Target: cellular retinoic acid-binding protein 2-like, from Comatulida

Target sequence: MAVNFTGKYKLCKSDNFEEYMLKMGVSENVRKTAVIMSPTCDIQQFGDNFVIRMNVPVLGVHEQKFSVGKPFNDISPTCEKRVVIVRWMGDKLVFEDVDENENKPHRVIRELMDSGDMIVKCIKDEVVCTRIFKRI

Starting binder sequence: DEEEEEEIKELMKKELSALMQIFSTLLKKTDDKKERKKIMKGQDENLEIILKAFEDLKEEIKQ

Structure prediction before any mutation:
Amino acid sequence: MAVNFTGKYKLCKSDNFEEYMLKMGVSENVRKTAVIMSPTCDIQQFGDNFVIRMNVPVLGVHEQKFSVGKPFNDISPTCEKRVVIVRWMGDKLVFEDVDENENKPHRVIRELMDSGDMIVKCIKDEVVCTRIFKRI
Amino acid sequence: DEEEEEEIKELMKKELSALMQIFSTLLKKTDDKKERKKIMKGQDENLEIILKAFEDLKEEIKQ
Repeated sequence: MAVNFTGKYKLCKSDNFEEYMLKMGVSENVRKTAVIMSPTCDIQQFGDNFVIRMNVPVLGVHEQKFSVGKPFNDISPTCEKRVVIVRWMGDKLVFEDVDENENKPHRVIRELMDSGDMIVKCIKDEVVCTRIFKRI
Repeated sequence: DEEEEEEIKELMKKELSALMQIFSTLLKKTDDKKERKKIMKGQDENLEIILKAFEDLKEEIKQ
């Protein structure tokens, strides 16, 4: 409720990202390409309304524009169309696929550390990827 | 030296980024499963060529 994600962030640590991408159906050489990149993230938040821009050198700028609780159109790591909804879980933002192909639970969780840095957990089935973005 | 290696890394990122954008555009426009598999296979093969070419270049510079 009082959490404000507004800020600019740079990826500084990534754990298990290649395994997460494998679970998401990303091919080997795309995964190899992605792991050498260091994206930046720009978040603007006004209450429950967000604009999140991820600048991935490989894909250019990817934008998510949404209101908490309202479904929005997004793109999967394999460039497949999907519908996503975001909910608060305490001070954490939880992204879930609404239009999932059954039996494929997928979740992204964003939270702020006391330092102001952002933790992004990408979860597919039992695979958990943790990425830390330093506030810059 | 480290400066030359960093320049090679940046060039590699630019080449990979350009290739990724082309394939991402194709995938976003394609709904057919068979065609998507072809595009994804081509993406993987072309990325391999670029990654291998830069690995060879890095080895050549070390000599």

Every structure and every binding effect described here is computed, not measured in a laboratory.

## K28M + I39L

The parent sequence is the starting binder. Lys28, near the end of helix 1, only grazes target Cys79 and Lys81. Ile39, in helix 2, has no steady contact with the target.

K28M + I39L — predicted call: better. The mutant becomes the parent sequence.

Met28 now rests against target Ile75, while Leu39 still has no steady contact. A likely reason is that an uncharged, greasy side chain suits Ile75 better than a lysine does. I39L is not tested apart from it, so its share is unknown.

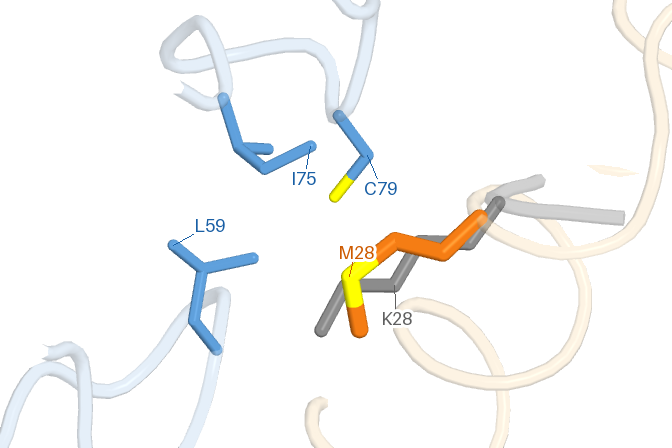
Close-up of K28M beside target Leu59, Ile75 and Cys79, with the old side chain in gray, the new one in orange and the target residues in blue. Throughout, dashed lines are the polar contacts of just the one model drawn; some don't hold up in repeat predictions, and the text doesn't count them.

## R36L

Arg36 sits in helix 2 of the binder. In the parent sequence its side chain hydrogen-bonds to the backbone of target Thr78 and Cys79.

Engagement of the target by the R36L variant is predicted to wane severely, and the parent sequence stays.

The model no longer settles on a reliable placement, so no contacts can be read for Leu36. The probable cause is lost polarity: leucine's side chain cannot hydrogen-bond, which leaves those two backbone positions without their partner.

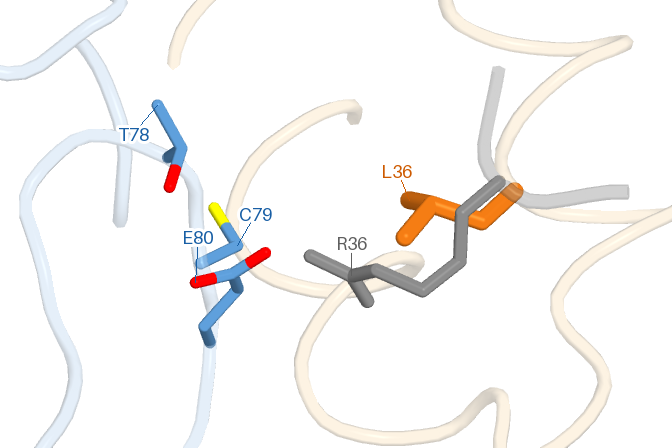
Close-up of R36L laid onto the earlier design's pose, with target Thr78, Cys79 and Glu80.

## M20L + D44N + L47V + L51S

Four positions change together. In helix 1, Met20 sits against target Val30, Thr33 and Val58. The other three are in helix 2. The side chain of Asp44 hydrogen-bonds to target Ser27 and Asn29 and to the backbone of Asn29, and Asp44's own backbone also bonds to Asn29. Leu47 covers Asn29 and Val30, and Leu51 lies against Asn29 and Lys32.

The M20L + D44N + L47V + L51S variant shows far poorer predicted binding, and the parent sequence is kept.

No dependable arrangement of the complex emerges, so the new residues have no contacts to report. Losing Asp44's negative charge while trimming greasy surface at 47 and 51 plausibly hurts, but the four substitutions cannot be told apart here.

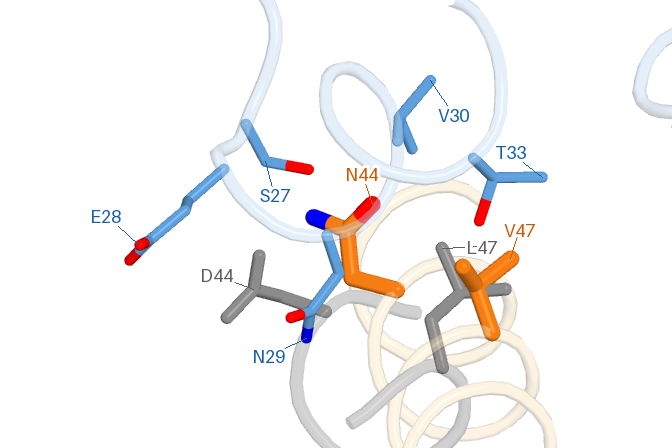
Close-up of D44N and L47V, with target Ser27, Glu28, Asn29, Val30 and Thr33.

## D31K + R36F

Asp31 lies in the loop between the binder's helices and forms a salt bridge with target Lys81. Arg36 makes its hydrogen bonds to the backbone of target Thr78 and Cys79.

D31K + R36F in the binder — predicted to weaken binding to the target greatly. The mutant is not carried forward.

The modelled pose is too uncertain to assign contacts to either new residue. Lys31 would bring a positive charge toward the positive Lys81, and Phe36 has no polar group to replace arginine's. Either change could do harm, and this mutant does not separate them.

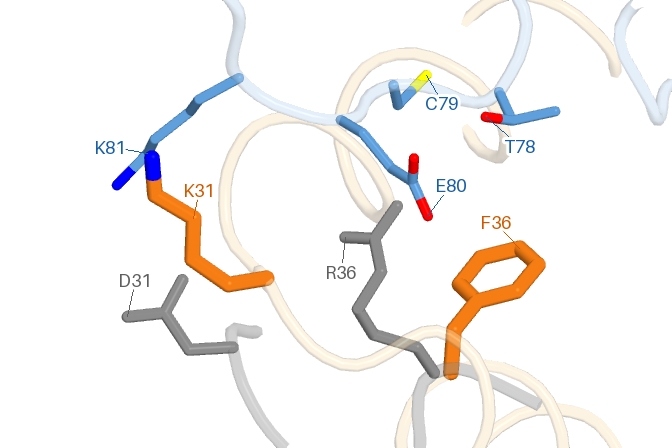
Close-up of R36F and D31K laid onto the earlier design's pose, with target Thr78, Cys79, Glu80 and Lys81.

## R36Q

The same helix 2 arginine, bonded to the backbone of target Thr78 and Cys79, is now replaced by a residue that is polar but shorter and uncharged.

The predicted consequence of R36Q for complex formation with the target is a large loss, so the parent sequence stands.

Again the model gives no trustworthy placement, and Gln36 cannot be assigned any contacts. Glutamine can hydrogen-bond, so polarity alone does not seem to be enough. Its shorter reach or its missing charge may be the problem.

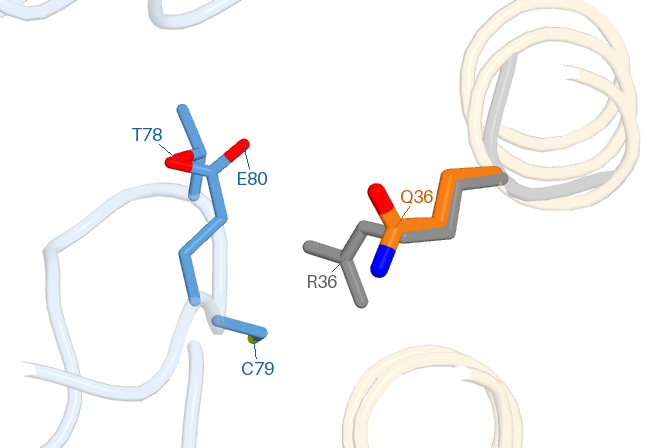
Close-up of R36Q laid onto the earlier design's pose, with target Thr78, Cys79 and Glu80.

## Q43N + E48K

Both residues are in helix 2. Gln43 lies against target Val30, and Glu48 against target Asn29.

Bearing the Q43N + E48K substitutions, the binder is predicted to bind the target less strongly. The parent sequence does not change.

Asn43 merely brushes Val30, whereas Lys48 keeps its place against Asn29. Elsewhere, binder Ser17 gains contact with target Pro57. Asparagine is shorter than glutamine, which would explain the thinner cover over Val30, though the pair alone does not show which substitution is costly.

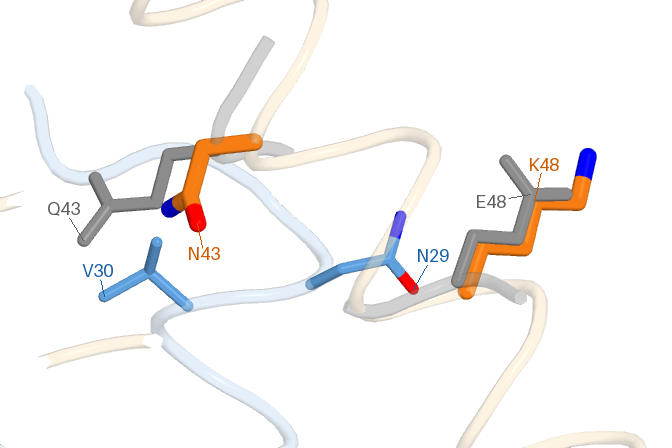
Close-up of E48K and Q43N, with target Asn29 and Val30.

## L27D + R36K

Leu27, toward the end of helix 1, sits against target Cys79. Arg36 hydrogen-bonds to the backbone of Cys79 and its neighbor Thr78.

L27D + R36K — predicted call: much worse. The parent sequence remains in place.

The complex is not modelled with enough certainty to describe what Asp27 or Lys36 touches. A charged aspartate is a poor substitute for a greasy leucine against Cys79, which may account for part of the loss. Lysine keeps arginine's positive charge, but its effect is hidden by the partner substitution.

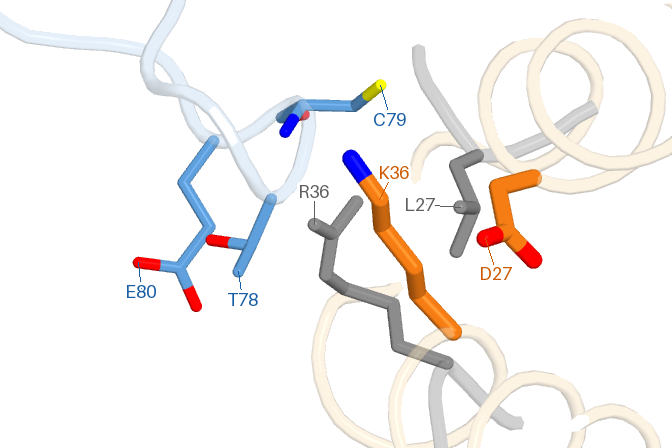
Close-up of R36K and L27D laid onto the earlier design's pose, with target Thr78, Cys79 and Glu80.

## K13Y + D31H

Lys13, in the first half of helix 1, lies along target Ile36 and Met37. Asp31, in the loop, holds its salt bridge with target Lys81.

Engagement of the target by the K13Y + D31H variant is predicted to wane, and the parent sequence is retained.

Tyr13 still rests on Ile36 and adds a hydrogen bond to that residue's backbone, but its contact with Met37 is gone. His31 only skims Lys81, and binder Met20 loses target Val58. Giving up aspartate's negative charge opposite Lys81 is a reasonable explanation, though the share of each substitution is unresolved.

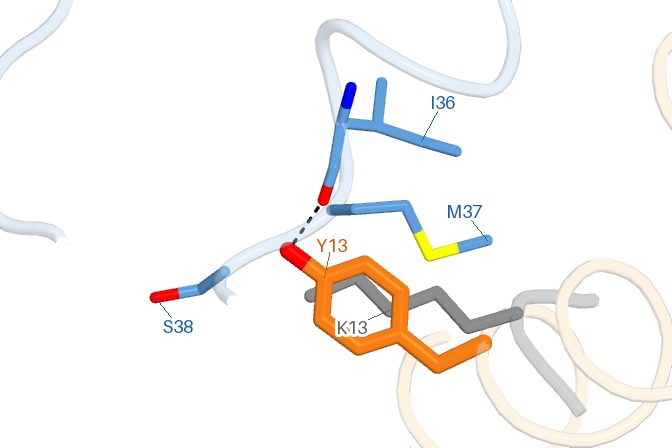
Close-up of K13Y, with target Ile36, Met37 and Ser38.

## E48K

This substitution at helix 2 now stands alone, on the same parent sequence as when it was paired with Q43N. Glu48 lies against target Asn29.

The E48K variant shows better predicted binding and becomes the parent sequence.

Lys48 occupies the same spot against Asn29. Nearby, the side chain of binder Asp44 gains a hydrogen bond to the backbone of target Glu28, while Asp44's own backbone loses its bond to Asn29. These small exchanges do not clearly explain the gain. The comparison does show that adding Q43N to E48K is what turns a predicted gain into a loss.

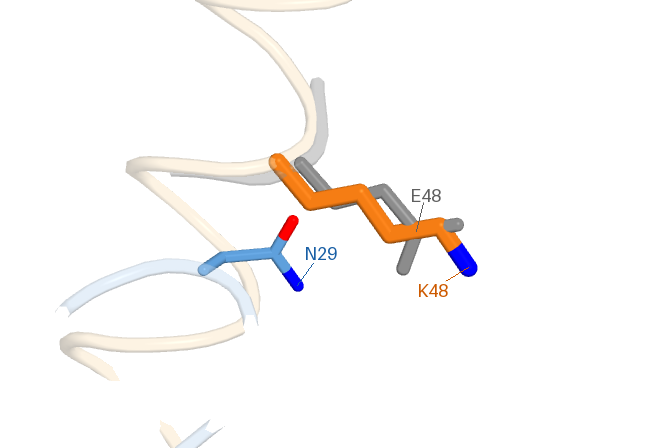
Close-up of E48K, with target Asn29.

## S17A

Ser17 is in the middle of helix 1 and, in the current parent sequence, makes only light contact with target Met37.

S17A in the binder — predicted to leave binding to the target about as it is. The parent sequence is not replaced.

Ala17 touches Met37 and Val56, both lightly. Binder Lys13 loses Met37, and Asp44 loses its hydrogen bond to the backbone of Glu28. Serine and alanine are similar in size, and the serine hydroxyl has no hydrogen bond to the target to lose, which fits the small effect.

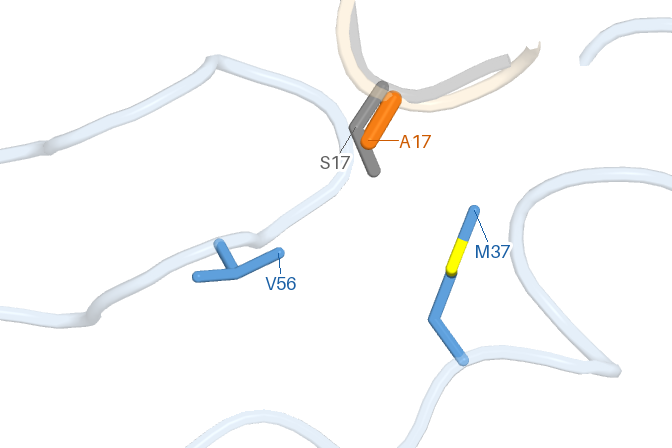
Close-up of S17A, with target Met37 and Val56.

## L51V

Leu51, in the second half of helix 2, has light contacts with target Asn29, Lys32 and Thr33.

The predicted consequence of L51V for complex formation with the target is a large loss, and the parent sequence is kept.

With no reliable pose, Val51 cannot be given any contacts. Valine is greasy like leucine but smaller, so it may cover less of the target. Even so, the parent's light contacts do not readily explain a loss of this size.

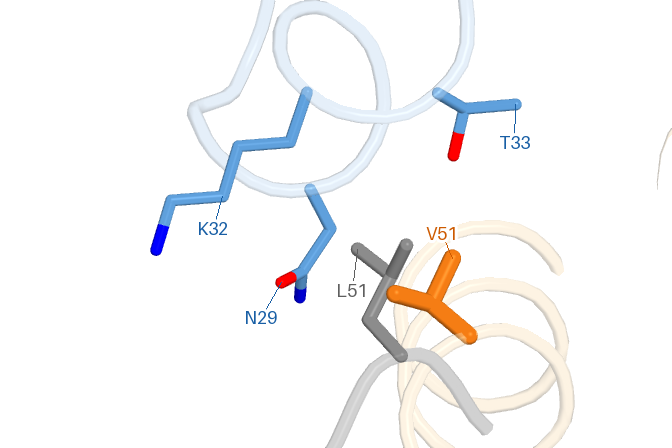
Close-up of L51V, with target Asn29, Lys32 and Thr33.

## M12Y + S24L

Both positions are in helix 1. Met12 skims target Ile36, and Ser24 has slight contact with target Leu59, Gly60 and Cys79.

Bearing the M12Y + S24L substitutions, the binder is predicted to bind the target far less strongly. The mutant is set aside.

The placement is too unsure to say where Tyr12 and Leu24 go. Both substitutions add bulk, and one or both may not fit where the parent makes only light contact. Which one matters is open.

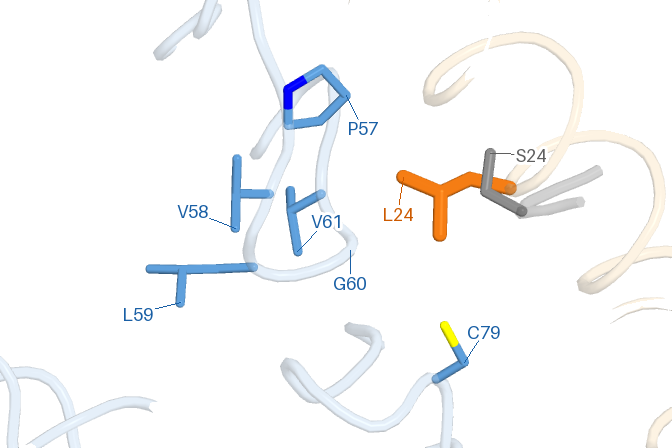
Close-up of S24L, with target Pro57, Val58, Leu59, Gly60, Val61 and Cys79.

## M12F + L47Q

Met12 again has only a faint contact with target Ile36. Leu47, in helix 2, covers target Asn29 and Val30.

M12F + L47Q — predicted call: much worse. The parent sequence is unchanged.

Neither Phe12 nor Gln47 can be assigned contacts, since the model finds no convincing pose. Swapping greasy leucine for polar glutamine beside Val30 is a plausible source of trouble, but M12F may contribute too.

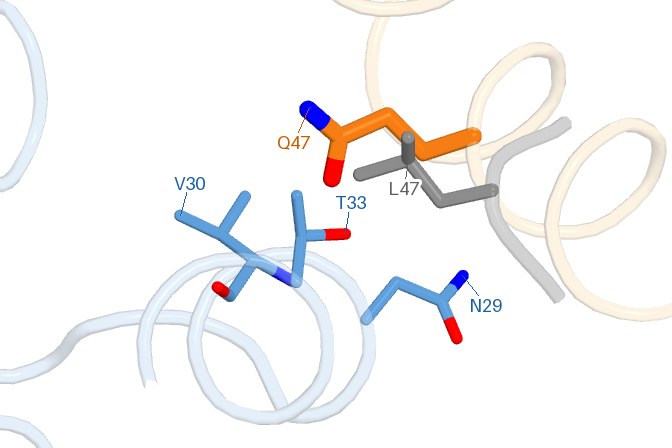
Close-up of L47Q, with target Asn29, Val30 and Thr33.

## K14I + S17A + Q21R + A53I

Three of these substitutions fall in helix 1 and one, A53I, in helix 2. Lys14, Gln21 and Ala53 have no steady contact with the target, and Ser17 just reaches Met37.

Engagement of the target by the K14I + S17A + Q21R + A53I variant is predicted to intensify. The mutant becomes the parent sequence.

Ile14 and Ala17 both settle against target Val58, and Ala17 also meets Leu59. Arg21 lies along Leu59 and hydrogen-bonds to the backbone of Val58. Ile53 still touches nothing steadily. Lys13 loses Met37, and Met20 loses Val58. New greasy and polar contacts around Val58 probably help. S17A makes little difference alone, but the other three are not separated.

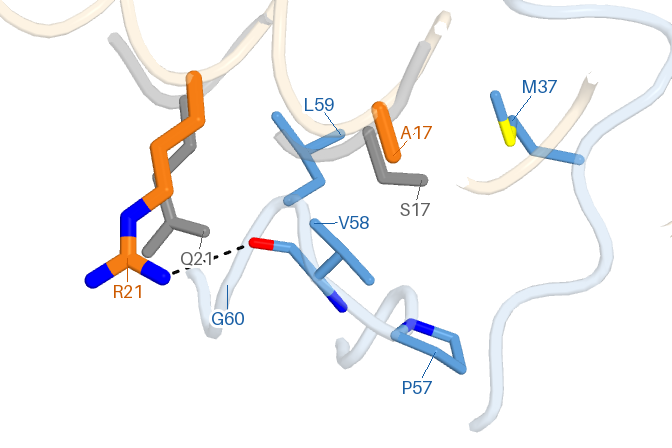
Close-up of S17A and Q21R, with target Met37, Pro57, Val58, Leu59 and Gly60.

## S24Y + D44N

Ser24, in helix 1, lightly touches target Cys79. Asp44, in helix 2, uses its side chain to hydrogen-bond to target Ser27 and Asn29 and to the backbone of Glu28 and Asn29.

The S24Y + D44N variant shows far poorer predicted binding, so the parent sequence stays.

Tyr24 gains fuller contact with Cys79. Asn44 keeps most of Asp44's bonds but loses the one to the backbone of Glu28, and binder Arg21 loses its bond to the backbone of Val58. The loss of aspartate's charge may matter, yet the surviving contacts do not explain so large a drop.

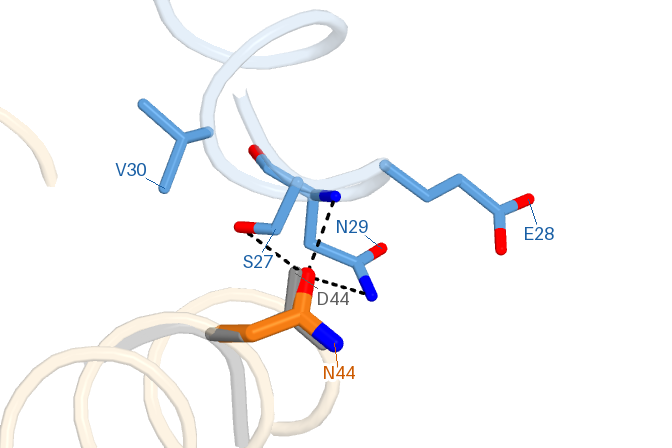
Close-up of D44N, with target Ser27, Glu28, Asn29 and Val30.

## R36K

Here the helix 2 arginine is replaced by lysine with no other change. Arg36 hydrogen-bonds to the backbone of target Thr78 and Cys79.

R36K in the binder — predicted to weaken binding to the target. The parent sequence holds.

Lys36 keeps the hydrogen bond to the backbone of Cys79 but loses the one to Thr78. Both residues are positively charged, so charge alone does not seem to suffice. Arginine's larger polar group is probably better able to serve both positions.

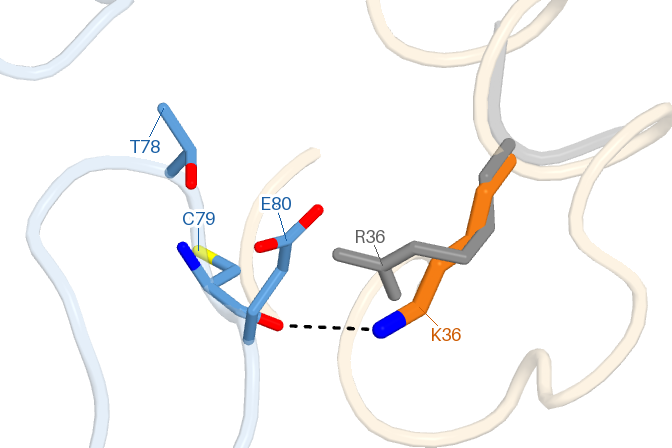
Close-up of R36K, with target Thr78, Cys79 and Glu80.

## D1N + G42A + L51N + I61V

Asp1, at the start of the chain, and Gly42 and Ile61, in helix 2, have no steady contact with the target. Leu51, also in helix 2, lies against target Asn29.

The predicted consequence of D1N + G42A + L51N + I61V for complex formation with the target is no real difference, and the parent sequence is kept.

Asn51 gives up the contact with Asn29, and the other three new residues remain without steady contacts. Binder Ala17 gains target Met37. The lost contact at 51 may matter little here, or another change may offset it.

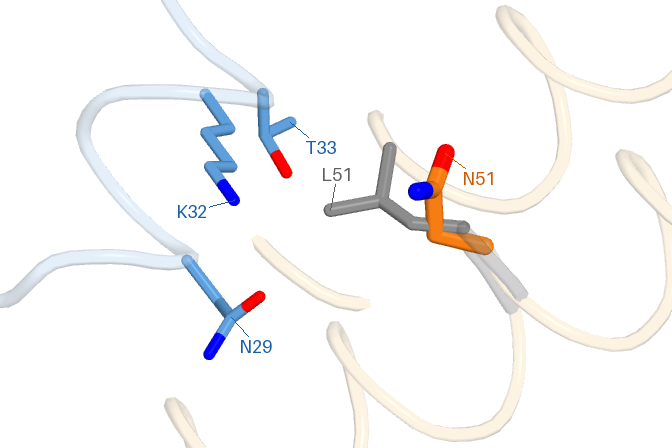
Close-up of L51N, with target Asn29, Lys32 and Thr33.

## L27I + M40H

Leu27, in helix 1, sits against target Cys79, and Met40, in helix 2, against target Thr78.

Bearing the L27I + M40H substitutions, the binder is predicted to bind the target with about the same strength. The parent sequence is not replaced.

Ile27 keeps Cys79. His40 keeps Thr78 and adds a hydrogen bond to its backbone. Met28 also reaches Cys79, while Met20 loses Val30. Arg36 gives up its bond to the backbone of Thr78 but forms a salt bridge with Glu80. Leucine and isoleucine are equally greasy, which fits the steady result, and the gains and losses may roughly cancel.

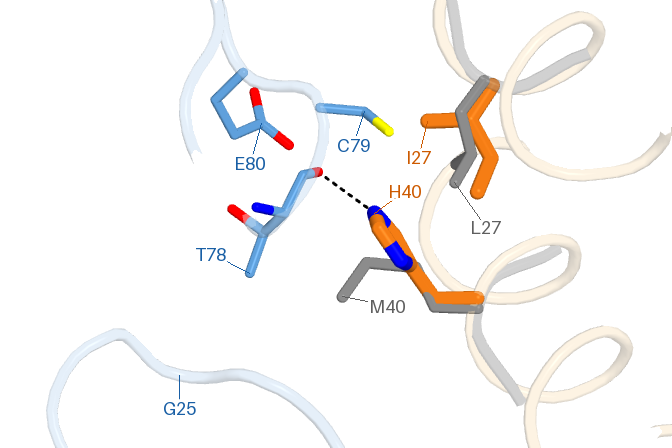
Close-up of M40H and L27I, with target Gly25, Thr78, Cys79 and Glu80.

## Final design

The overall best is the K14I + S17A + Q21R + A53I mutant, which also carries K28M, I39L and E48K from earlier. It is predicted to bind far better than the starting binder, with a confidently modelled interface.

Final binder sequence: DEEEEEEIKELMKIELAALMRIFSTLLMKTDDKKERKKLMKGQDENLKIILKIFEDLKEEIKQ

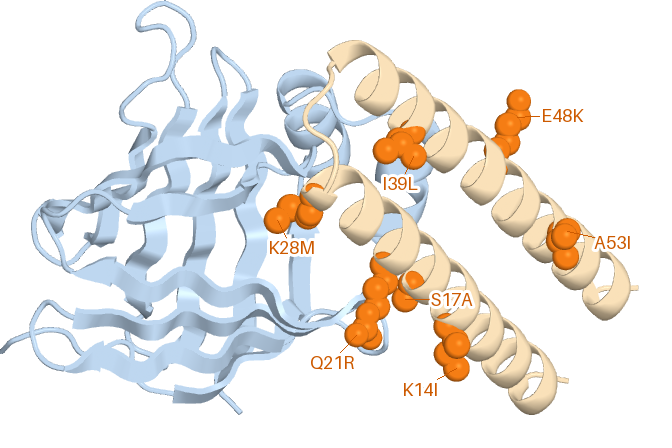
The whole final complex, with the target in pale blue, the binder in pale orange and the side chains that differ from the start shown as orange spheres.

## What this target wants from a binder

The predictions favor arginine at binder position 36 most clearly. It serves the backbone of target Thr78 and Cys79, and leucine, glutamine and lysine each do worse as single substitutions. Next to it, position 27 calls for a greasy side chain against Cys79. Isoleucine appears tolerated, while aspartate occurs only in a much weaker mutant that also lacks Arg36. Methionine at 28 suits Ile75.

On helix 2, the predictions favor glutamine over the shorter asparagine at 43, beside target Val30, and lysine over glutamate at 48, beside Asn29. Asp44 bonds with Ser27 and Asn29, and Leu47 covers Val30. Keeping both is the cautious choice, since replacements there appear only in much weaker mutants, always with other changes.

Around target Val58 and Leu59, a greasy residue at 14, a small one at 17 and arginine at 21 work well as a set, though their separate shares are unknown.

Position 51 is unsettled: valine alone is costly in one parent sequence, yet asparagine is tolerated with other changes in a later one. Bulky residues at 12 and 24 also call for caution, because they appear only in much weaker mutants, never alone. A negative charge at 31 can pair with target Lys81, but its value has not been isolated.